The target was ribosomal protein S8 from Alveolata: MQHACEMVVALLRTKALEQRTVYTPLSVQILDLLTREGYIRGFRVEGIKIRILLKQYQGAPVIRNVRVVSKPSRDIWLLPHELKHRTRFNTGLWIMQTPVGVISHRDCIEMGVGGKVLFAVNNGYQHWC

The starting antibody Fv, numbered sequentially along its heavy (H:) and light (L:) chains, was: VH: EVQLVESGGGLVQPGGSLRLSCAASGLTISDKPMRWVRQAPGKGLEWVSLIVSRDRTFYADSVKGRFIISRHNSKNILYLQMNSLRAEDTAVYFCARLHEWLDMDVWGQGTAVTVSA VL: DIQLTQSPSFLSASVGDRVTITCRASQGIYHFFAWYQQKPGRAPKLLIYAADRLHSGVPSRFSGSGSGTVFTLTISSLQPEDFATYYCQQDSGGSVTFGQGTKLEIK

This is the structural model for those sequences.
């Protein structure tokens, strides 16, 4: 969890097209979701490291804002209807941890499965609501 | 009325194959998590497989590589294809719908599978 | 792999008794925990989900509690229809396990 927070926050601050981080299973699941949702170009696992291929738009990172929602001392768990309500005007991505994988808030709502809210990310003027 | 009905069980020899079906009525199973759970005679419950989406399937280690979970969304039917069957696969097989915390709130009545020489 | 151990495995009790069944997990569990009742020849029936929430249609004499590694199912006043086998279940990390079961019999 702490490493995943550091990794995601670091994606905001880099102007580079690549970044490296330490391999963890949770990090890979988060990066896979970010790739599928178009926030990064991709990543490669290279031994104990991950090489992240970053995505830019008009000279700036596609990931413009990150909010860490669940912390080690305070977990935020939401049901599908709570997610639907809280994200009804949101065009960004809430990253959810569930026993069936790290998936988007939209996937949780569609499947009818609750989970833990890890991060909220967006690509611009979309506020956290 | 909400109902799940399993079928396709029977007697089969070791190494054989069998396909179980779970027909849903009064509920839609497309894009909903669905699970197979089995119970050997006189034994406890053992999970078998889970489907949350076409590309997101999970299997117990004891059946991985031999069993395939799938569904037909328009027919509202869940399937379990069982290959390379072994004596230890002998059980009553239940299908179940998962609720918001992956609890199984709707169960079928079960279909019996016997694997013996 | 998370293991669930129920205690007791067998329990003999009389109608009207208060009964407690304990489920211990080898690792911490959160919201993905449930209790089921099963009668011979029948499918299991959900009693408690999310560790402490009563499923619709289940009598209020049933209650669940616990967090982390220890969970309990309590029947406050045992009825004749409550003689059955009870299972706990967890779902975490893509792995699902059941306890071995607790058979509740008439004394």
């Amino acid at each position: 969890m702490q490493h995943a927070c550091e990794m995601v926050v670091a994606l905001l601050r880099t102007k580079a097209l690549e970044q490296r981080t330490v391999y963890t299973p949770l990090s890979v699941q988060i990066l896979d979701l970010l790739t599928r949702e178009g926030y990064i170009r991709g990543f490669r696992v290279e031994g104990i490291k991950i090489r992240i291929l970053l995505k830019q738009y008009q000279g700036a990172p596609v990931i413009r804002n990150v909010r860490v929602v669940s912390k080690p001392s305070r977990d935020i768990w939401l049901l599908p209807h709570e997610l639907k309500h809280r994200t009804r005007f949101n065009t960004g991505l809430w990253i959810m941890q569930t026993p069936v994988g790290v998936i988007s808030h939209r996937d949780c709502i569609e499947m009818g499965v609750g989970g833990k809210v890890l991060f909220a990310v967006n690509n611009g003027y979309q506020h956290w609501c | 009325e909400v109902q799940l009905v399993e079928s396709g069980g029977g007697l089969v020899q070791p190494g054989g194959s069998l396909r179980l079906s779970c027909a849903a009525s009064g509920l839609t199973i497309s894009d909903k998590p669905m699970r197979w759970v089995r119970q050997a005679p006189g034994k406890g419950l053992e999970w078998v497989s889970l489907i949350v989406s076409r590309d997101r399937t999970f299997y117990a280690d004891s059946v991985k590589g031999r069993f395939i979970i799938s569904r037909h969304n328009s027919k509202n039917i869940l399937y379990l294809q069982m290959n390379s069957l072994r004596a230890e696969d002998t059980a009553v097989y239940f299908c179940a719908r998962l609720h918001e915390w992956l609890d199984m709130d709707v169960w079928g009545q079960g279909t019996a599978v016997t694997v013996s020489a | 792999d998370i293991q669930l151990t129920q205690s007791p495995s067998f329990l003999s009790a009389s109608v009207g008794d208060r009964v407690t069944i304990t489920c211990r997990a080898s690792q911490g569990i959160y919201h993905f925990f449930a209790w089921y009742q099963q009668k011979p020849g029948r499918a299991p029936k959900l009693l408690i989900y999310a560790a402490d929430r009563l499923h619709s249609g289940v009598p209020s004499r049933f209650s669940g509690s616990g967090s982390g590694t220890v969970f309990t199912l309590t029947i406050s006043s045992l009825q004749p229809e409550d003689f059955a086998t009870y299972y706990c279940q967890q779902d975490s990390g893509g792995s699902v396990t059941f306890g071995q079961g607790t058979k509740l019999e008439i004394k």

Nothing was tested at the bench, so all structures and all effects on binding are a model's predictions.

Mutant 1 swapped L to F at position H:102, in CDR-H3, and was predicted to be beneficial. The starting design had no reliable placement on the target, whereas H:F102 settled against target residues T98, P99, V100 and V113. These loop residues offer a mostly nonpolar surface, which a broad, flat ring probably covered better than leucine could. The mutant became the template.

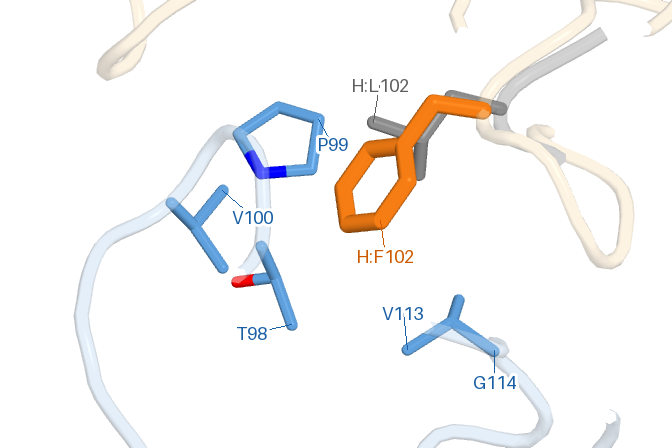
L to F at H:102 beside target T98, P99, V100, V113 and G114, with the old side chain in gray, the new one in orange and the target's residues in blue. The close-ups each come from a single predicted structure, whose polar contacts are dashed; the text follows the consensus of the predictions, so the two can differ.

Mutant 2 combined F to V at position H:102, F to W at position L:32, D to E at position L:91 and S to D at position L:92. The predicted effect was strongly negative. In the template, H:F102 had covered the nonpolar loop patch, L:F32 had rested against target W77 and P99, L:D91 had lain against P99, and L:S92 had grazed it. The mutant could no longer be placed with confidence. All the swaps bordered P99, so lost ring contact, crowding or added charge could each have contributed, and none could be singled out.

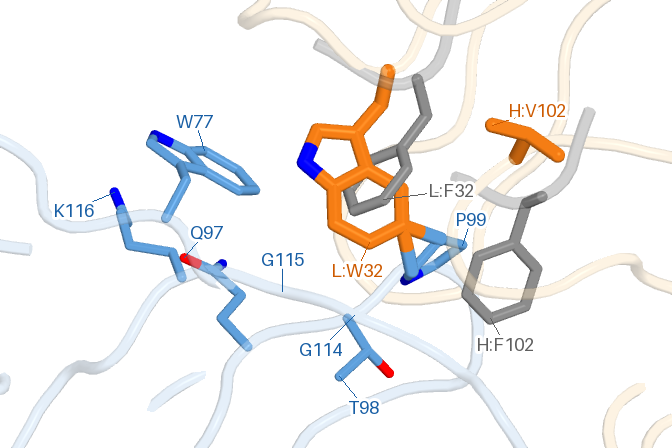
F to W at L:32 and F to V at H:102, shown with target W77, Q97, T98, P99 and G114 to K116.

In mutant 3, H to R at position H:99 was predicted to be very harmful. H:H99, in CDR-H3, had only brushed target G112 and V113, yet with arginine there the model found no convincing pose. Such faint contacts did not explain so large a loss. The longer, charged side chain may have disturbed the shape of the binder's own loop.

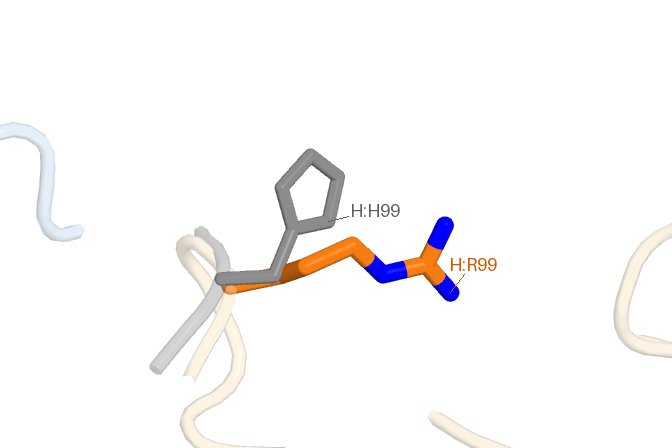
H to R at H:99, with no target residue near enough to be drawn.

Mutant 4 carried F to I at position H:102, a swap predicted to be highly deleterious. The phenyl ring's fit against target T98, P99, V100 and V113 gave way to an uncertain placement. Isoleucine, leucine and valine were all hydrophobic, but no design bearing one of them here had docked reliably. The patch therefore seemed to need the reach and flat face of a ring as well as its nonpolar character.

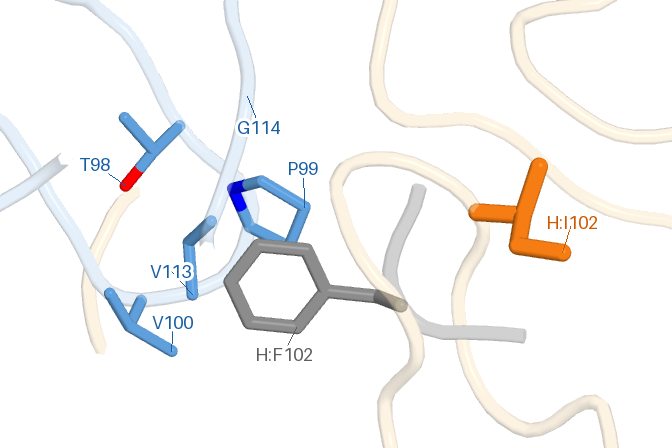
F to I at H:102, shown with target T98, P99, V100, V113 and G114.

For mutant 5, E to F at position H:100, the predicted effect was negative. H:E100 had leaned on target L79 and P80 while its backbone hydrogen-bonded to the backbone of G114. With phenylalanine, no dependable pose remained. A ring might seem well suited to leucine and proline, but its rigid bulk may have displaced CDR-H3 from the position that allowed the backbone bond.

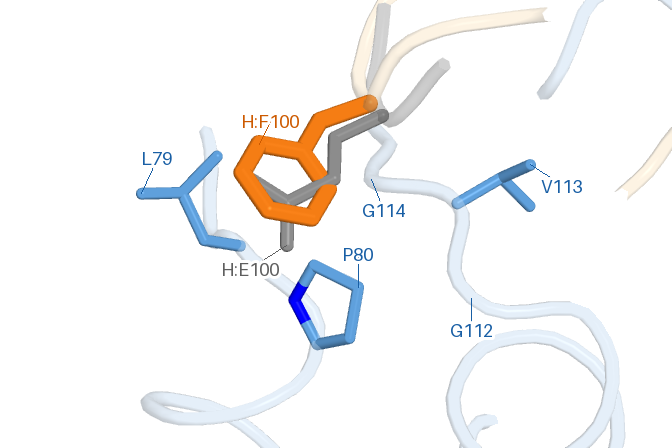
E to F at H:100, shown with target L79, P80, G112, V113 and G114.

Mutant 6 changed W to H at position H:101 and was predicted to be severely harmful. The tryptophan had spread across target W77, L79 and G114, while the histidine mutant had no clear binding mode. Glycine leaves the target's backbone exposed, so a wide indole can lie close to it and still reach the nonpolar neighbours. The smaller, more polar imidazole probably could not span that surface.

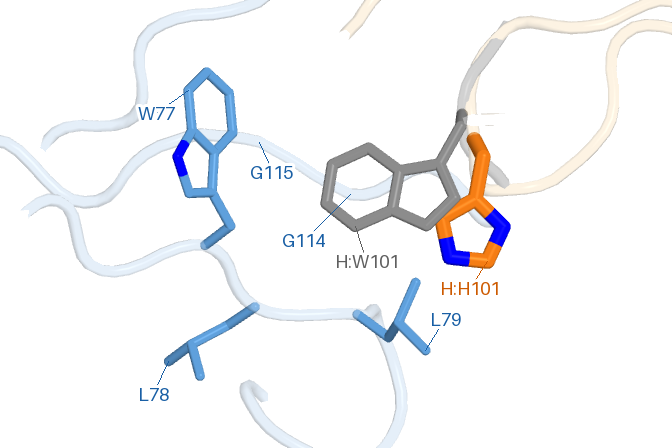
W to H at H:101, with the mutant laid onto the template's pose near target W77, L78, L79, G114 and G115.

D to W at position L:91, in mutant 7, was predicted to be deleterious. L:D91, in CDR-L3, had sat against target P99, and the mutant's placement was uncertain. Although tryptophan often stacks well on proline, the binder's H:F102 and L:F32 already flanked this one. Space may have been short, a reading also compatible with the longer glutamate tried in mutant 2.

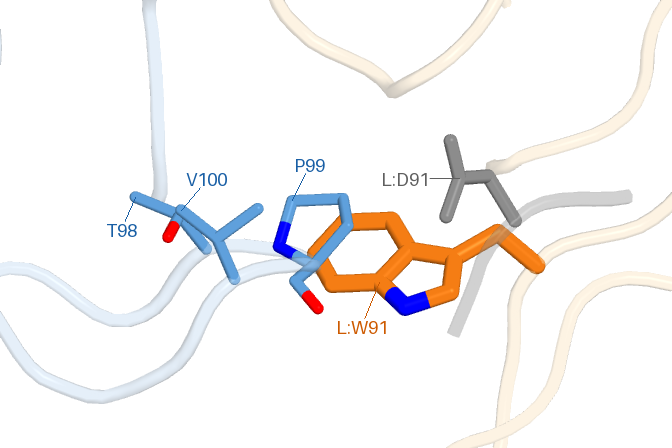
D to W at L:91, with the mutant laid onto the template's pose near target T98, P99 and V100.

Mutant 8 swapped S to F at position L:92, and the predicted effect was sharply negative. The serine had made only glancing contact with target P99, and the phenylalanine left the complex without a trustworthy pose. The small original contact suggested that the cost came from accommodating a large ring, either against the target or within CDR-L3.

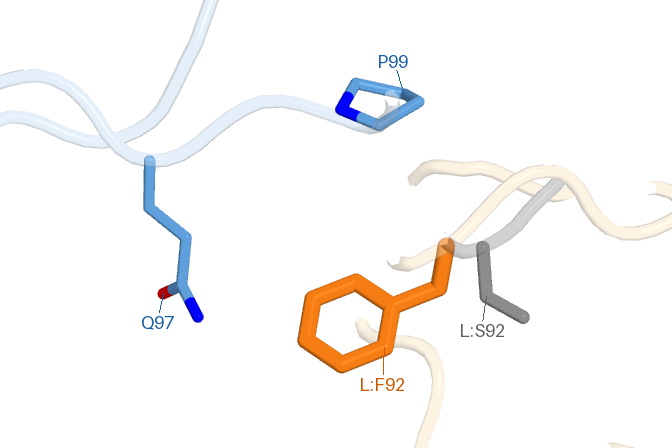
S to F at L:92, shown with target Q97 and P99.

Mutant 9, G to L at position L:93, was predicted to be helpful. The glycine had hardly reached target P99, whereas leucine lay against it. Unlike the two preceding positions of CDR-L3, this one apparently had room for a larger side chain, which could add contact at the edge of the target loop. The swap joined H:F102 in the template.

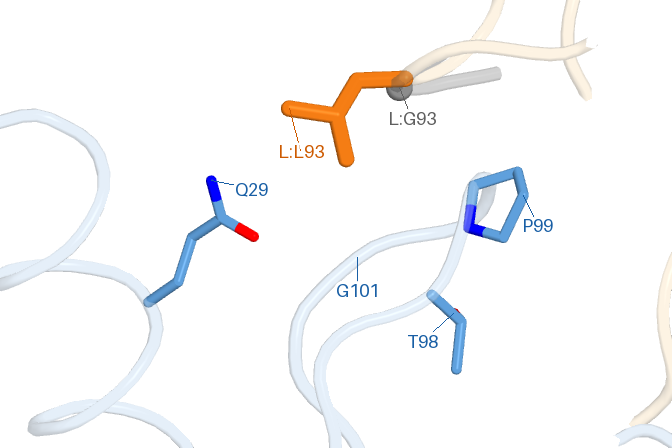
G to L at L:93, shown with target Q29, T98, P99 and G101.

In mutant 10, the predicted effect of I to N at position L:29 was positive. The isoleucine, in CDR-L1, had made no lasting contact with the target. The asparagine just skimmed target W77, while neighbouring L:Y30 lost its packing against that residue. This exchange did not account for the gain, which may have come from a shift in the shape of CDR-L1. L:N29 was carried forward.

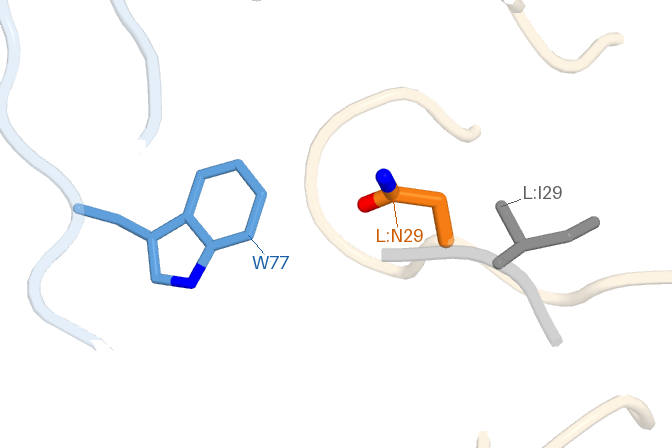
I to N at L:29, shown with target W77.

Mutant 11 introduced R to E at position H:56, in CDR-H2, and was predicted to be strongly deleterious. H:R56 had stood near target R36, one positive charge beside another, so glutamate might have been expected to turn repulsion into attraction. Instead, the model could not settle on a pose. That nearby charge was evidently a poor guide to what the position needed.

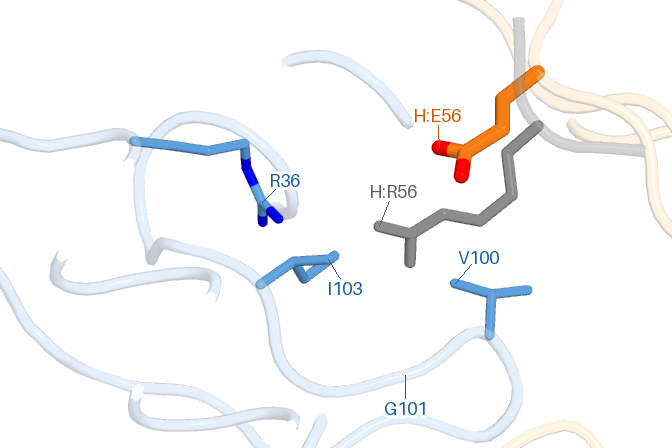
R to E at H:56, shown with target R36, V100, G101 and I103.

Mutant 12 made the swap V to S at position H:52, which was predicted to be very harmful. The valine had packed against both V100 and M111 of the target. Serine kept M111 but lost V100, and elsewhere H:E100 came away from target P80. Valine's branched, nonpolar side chain probably filled the space between the target's loop and helix, which a small hydroxyl group could not do.

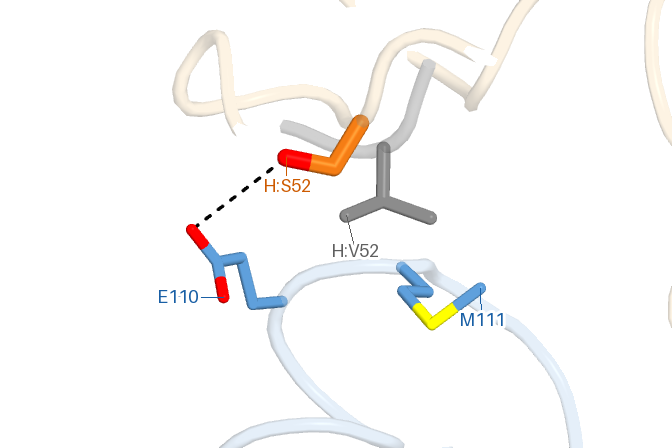
V to S at H:52, with the old binder laid onto the new pose near target E110 and M111.

R to K at position H:56, in mutant 13, was predicted to be neutral. Where arginine had sat close to target R36, lysine donated a hydrogen bond to the backbone of V100. Arginine and lysine can both serve a backbone carbonyl in this way and glutamate cannot, so the position appeared to favor a long, positively charged donor. With no clear gain, the template kept H:R56.

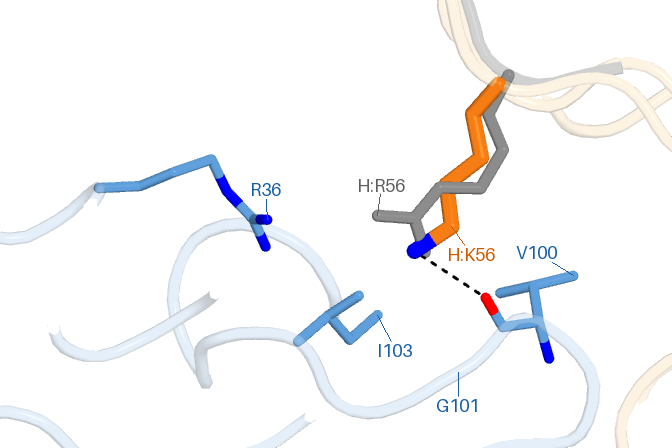
R to K at H:56, shown with target R36, V100, G101 and I103.

Mutant 14 brought together D to N at position H:31, F to Y at position L:32, S to G at position L:92 and L to E at position L:93. The set was predicted to be beneficial. H:D31 had faced the like charge of target E110, whereas the uncharged asparagine packed against E110 and hydrogen-bonded to it. L:Y32 kept the ring's contacts with target W77 and P99 and added a hydrogen bond to the backbone of G114, presumably through its hydroxyl. L:G92 grazed P99, as serine had. L:L93, by then only lightly touching target Q29, T98, P99 and G101, gave way to a glutamate that hydrogen-bonded to Q29.

Elsewhere, H:S53 gained packing against target M111, H:R54 formed a salt bridge with D107, and H:R56 no longer lay close to R36. Better-matched polar partners plausibly explained the improvement, but no swap was tested alone, so the credit belonged to the group. All were kept.

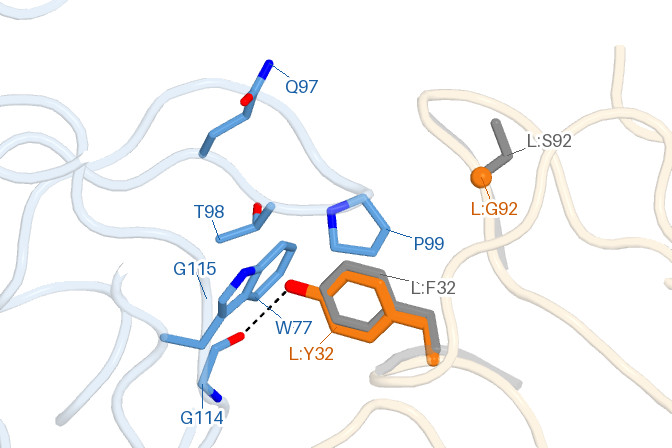
F to Y at L:32 and S to G at L:92, shown with target W77, Q97, T98, P99, G114 and G115.

Mutant 14 was the best design overall, with a confidently modelled interface and a predicted outcome far better than the start's. It carried H:N31, H:F102, L:N29, L:Y32, L:G92 and L:E93, and its sequence was: VH: EVQLVESGGGLVQPGGSLRLSCAASGLTISNKPMRWVRQAPGKGLEWVSLIVSRDRTFYADSVKGRFIISRHNSKNILYLQMNSLRAEDTAVYFCARLHEWFDMDVWGQGTAVTVSA VL: DIQLTQSPSFLSASVGDRVTITCRASQGNYHYFAWYQQKPGRAPKLLIYAADRLHSGVPSRFSGSGSGTVFTLTISSLQPEDFATYYCQQDGEGSVTFGQGTKLEIK

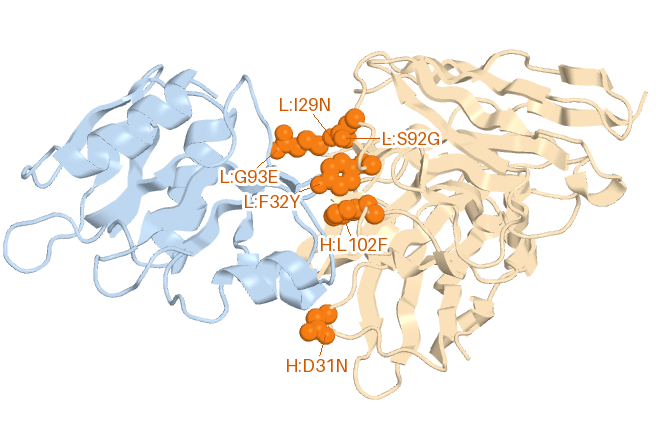
The whole final complex, with the target in pale blue, the binder in pale orange and the side chains that differ from the start as orange spheres.

On this target, the predictions favored aromatic rings over the nonpolar centre of the site: H:F102 on P99, V100 and V113, H:W101 on W77, L79 and G114, and L:Y32 on W77 and P99. Around them, H:F58 covered target V100, L:H31 met W77, and H:V52, H:P33 and H:S53 packed against M111. The target's exposed backbone was paired with hydrogen-bond partners, G114 with H:E100 and L:Y32, P99 with L:G94, and V100 with a long basic residue at H:56. At the rim, the favored design offered the target's acidic helix a neutral amide at H:31 and positive charges at H:32 and H:54, and met Q29 with L:E93.

The predictions argued against aliphatic side chains at H:102, a smaller ring at H:101, serine at H:52, arginine at H:99 and glutamate at H:56. They also disfavored extra rings at H:100, L:91 and L:92, where the better designs kept a flexible glutamate, a short aspartate and a very small residue, respectively.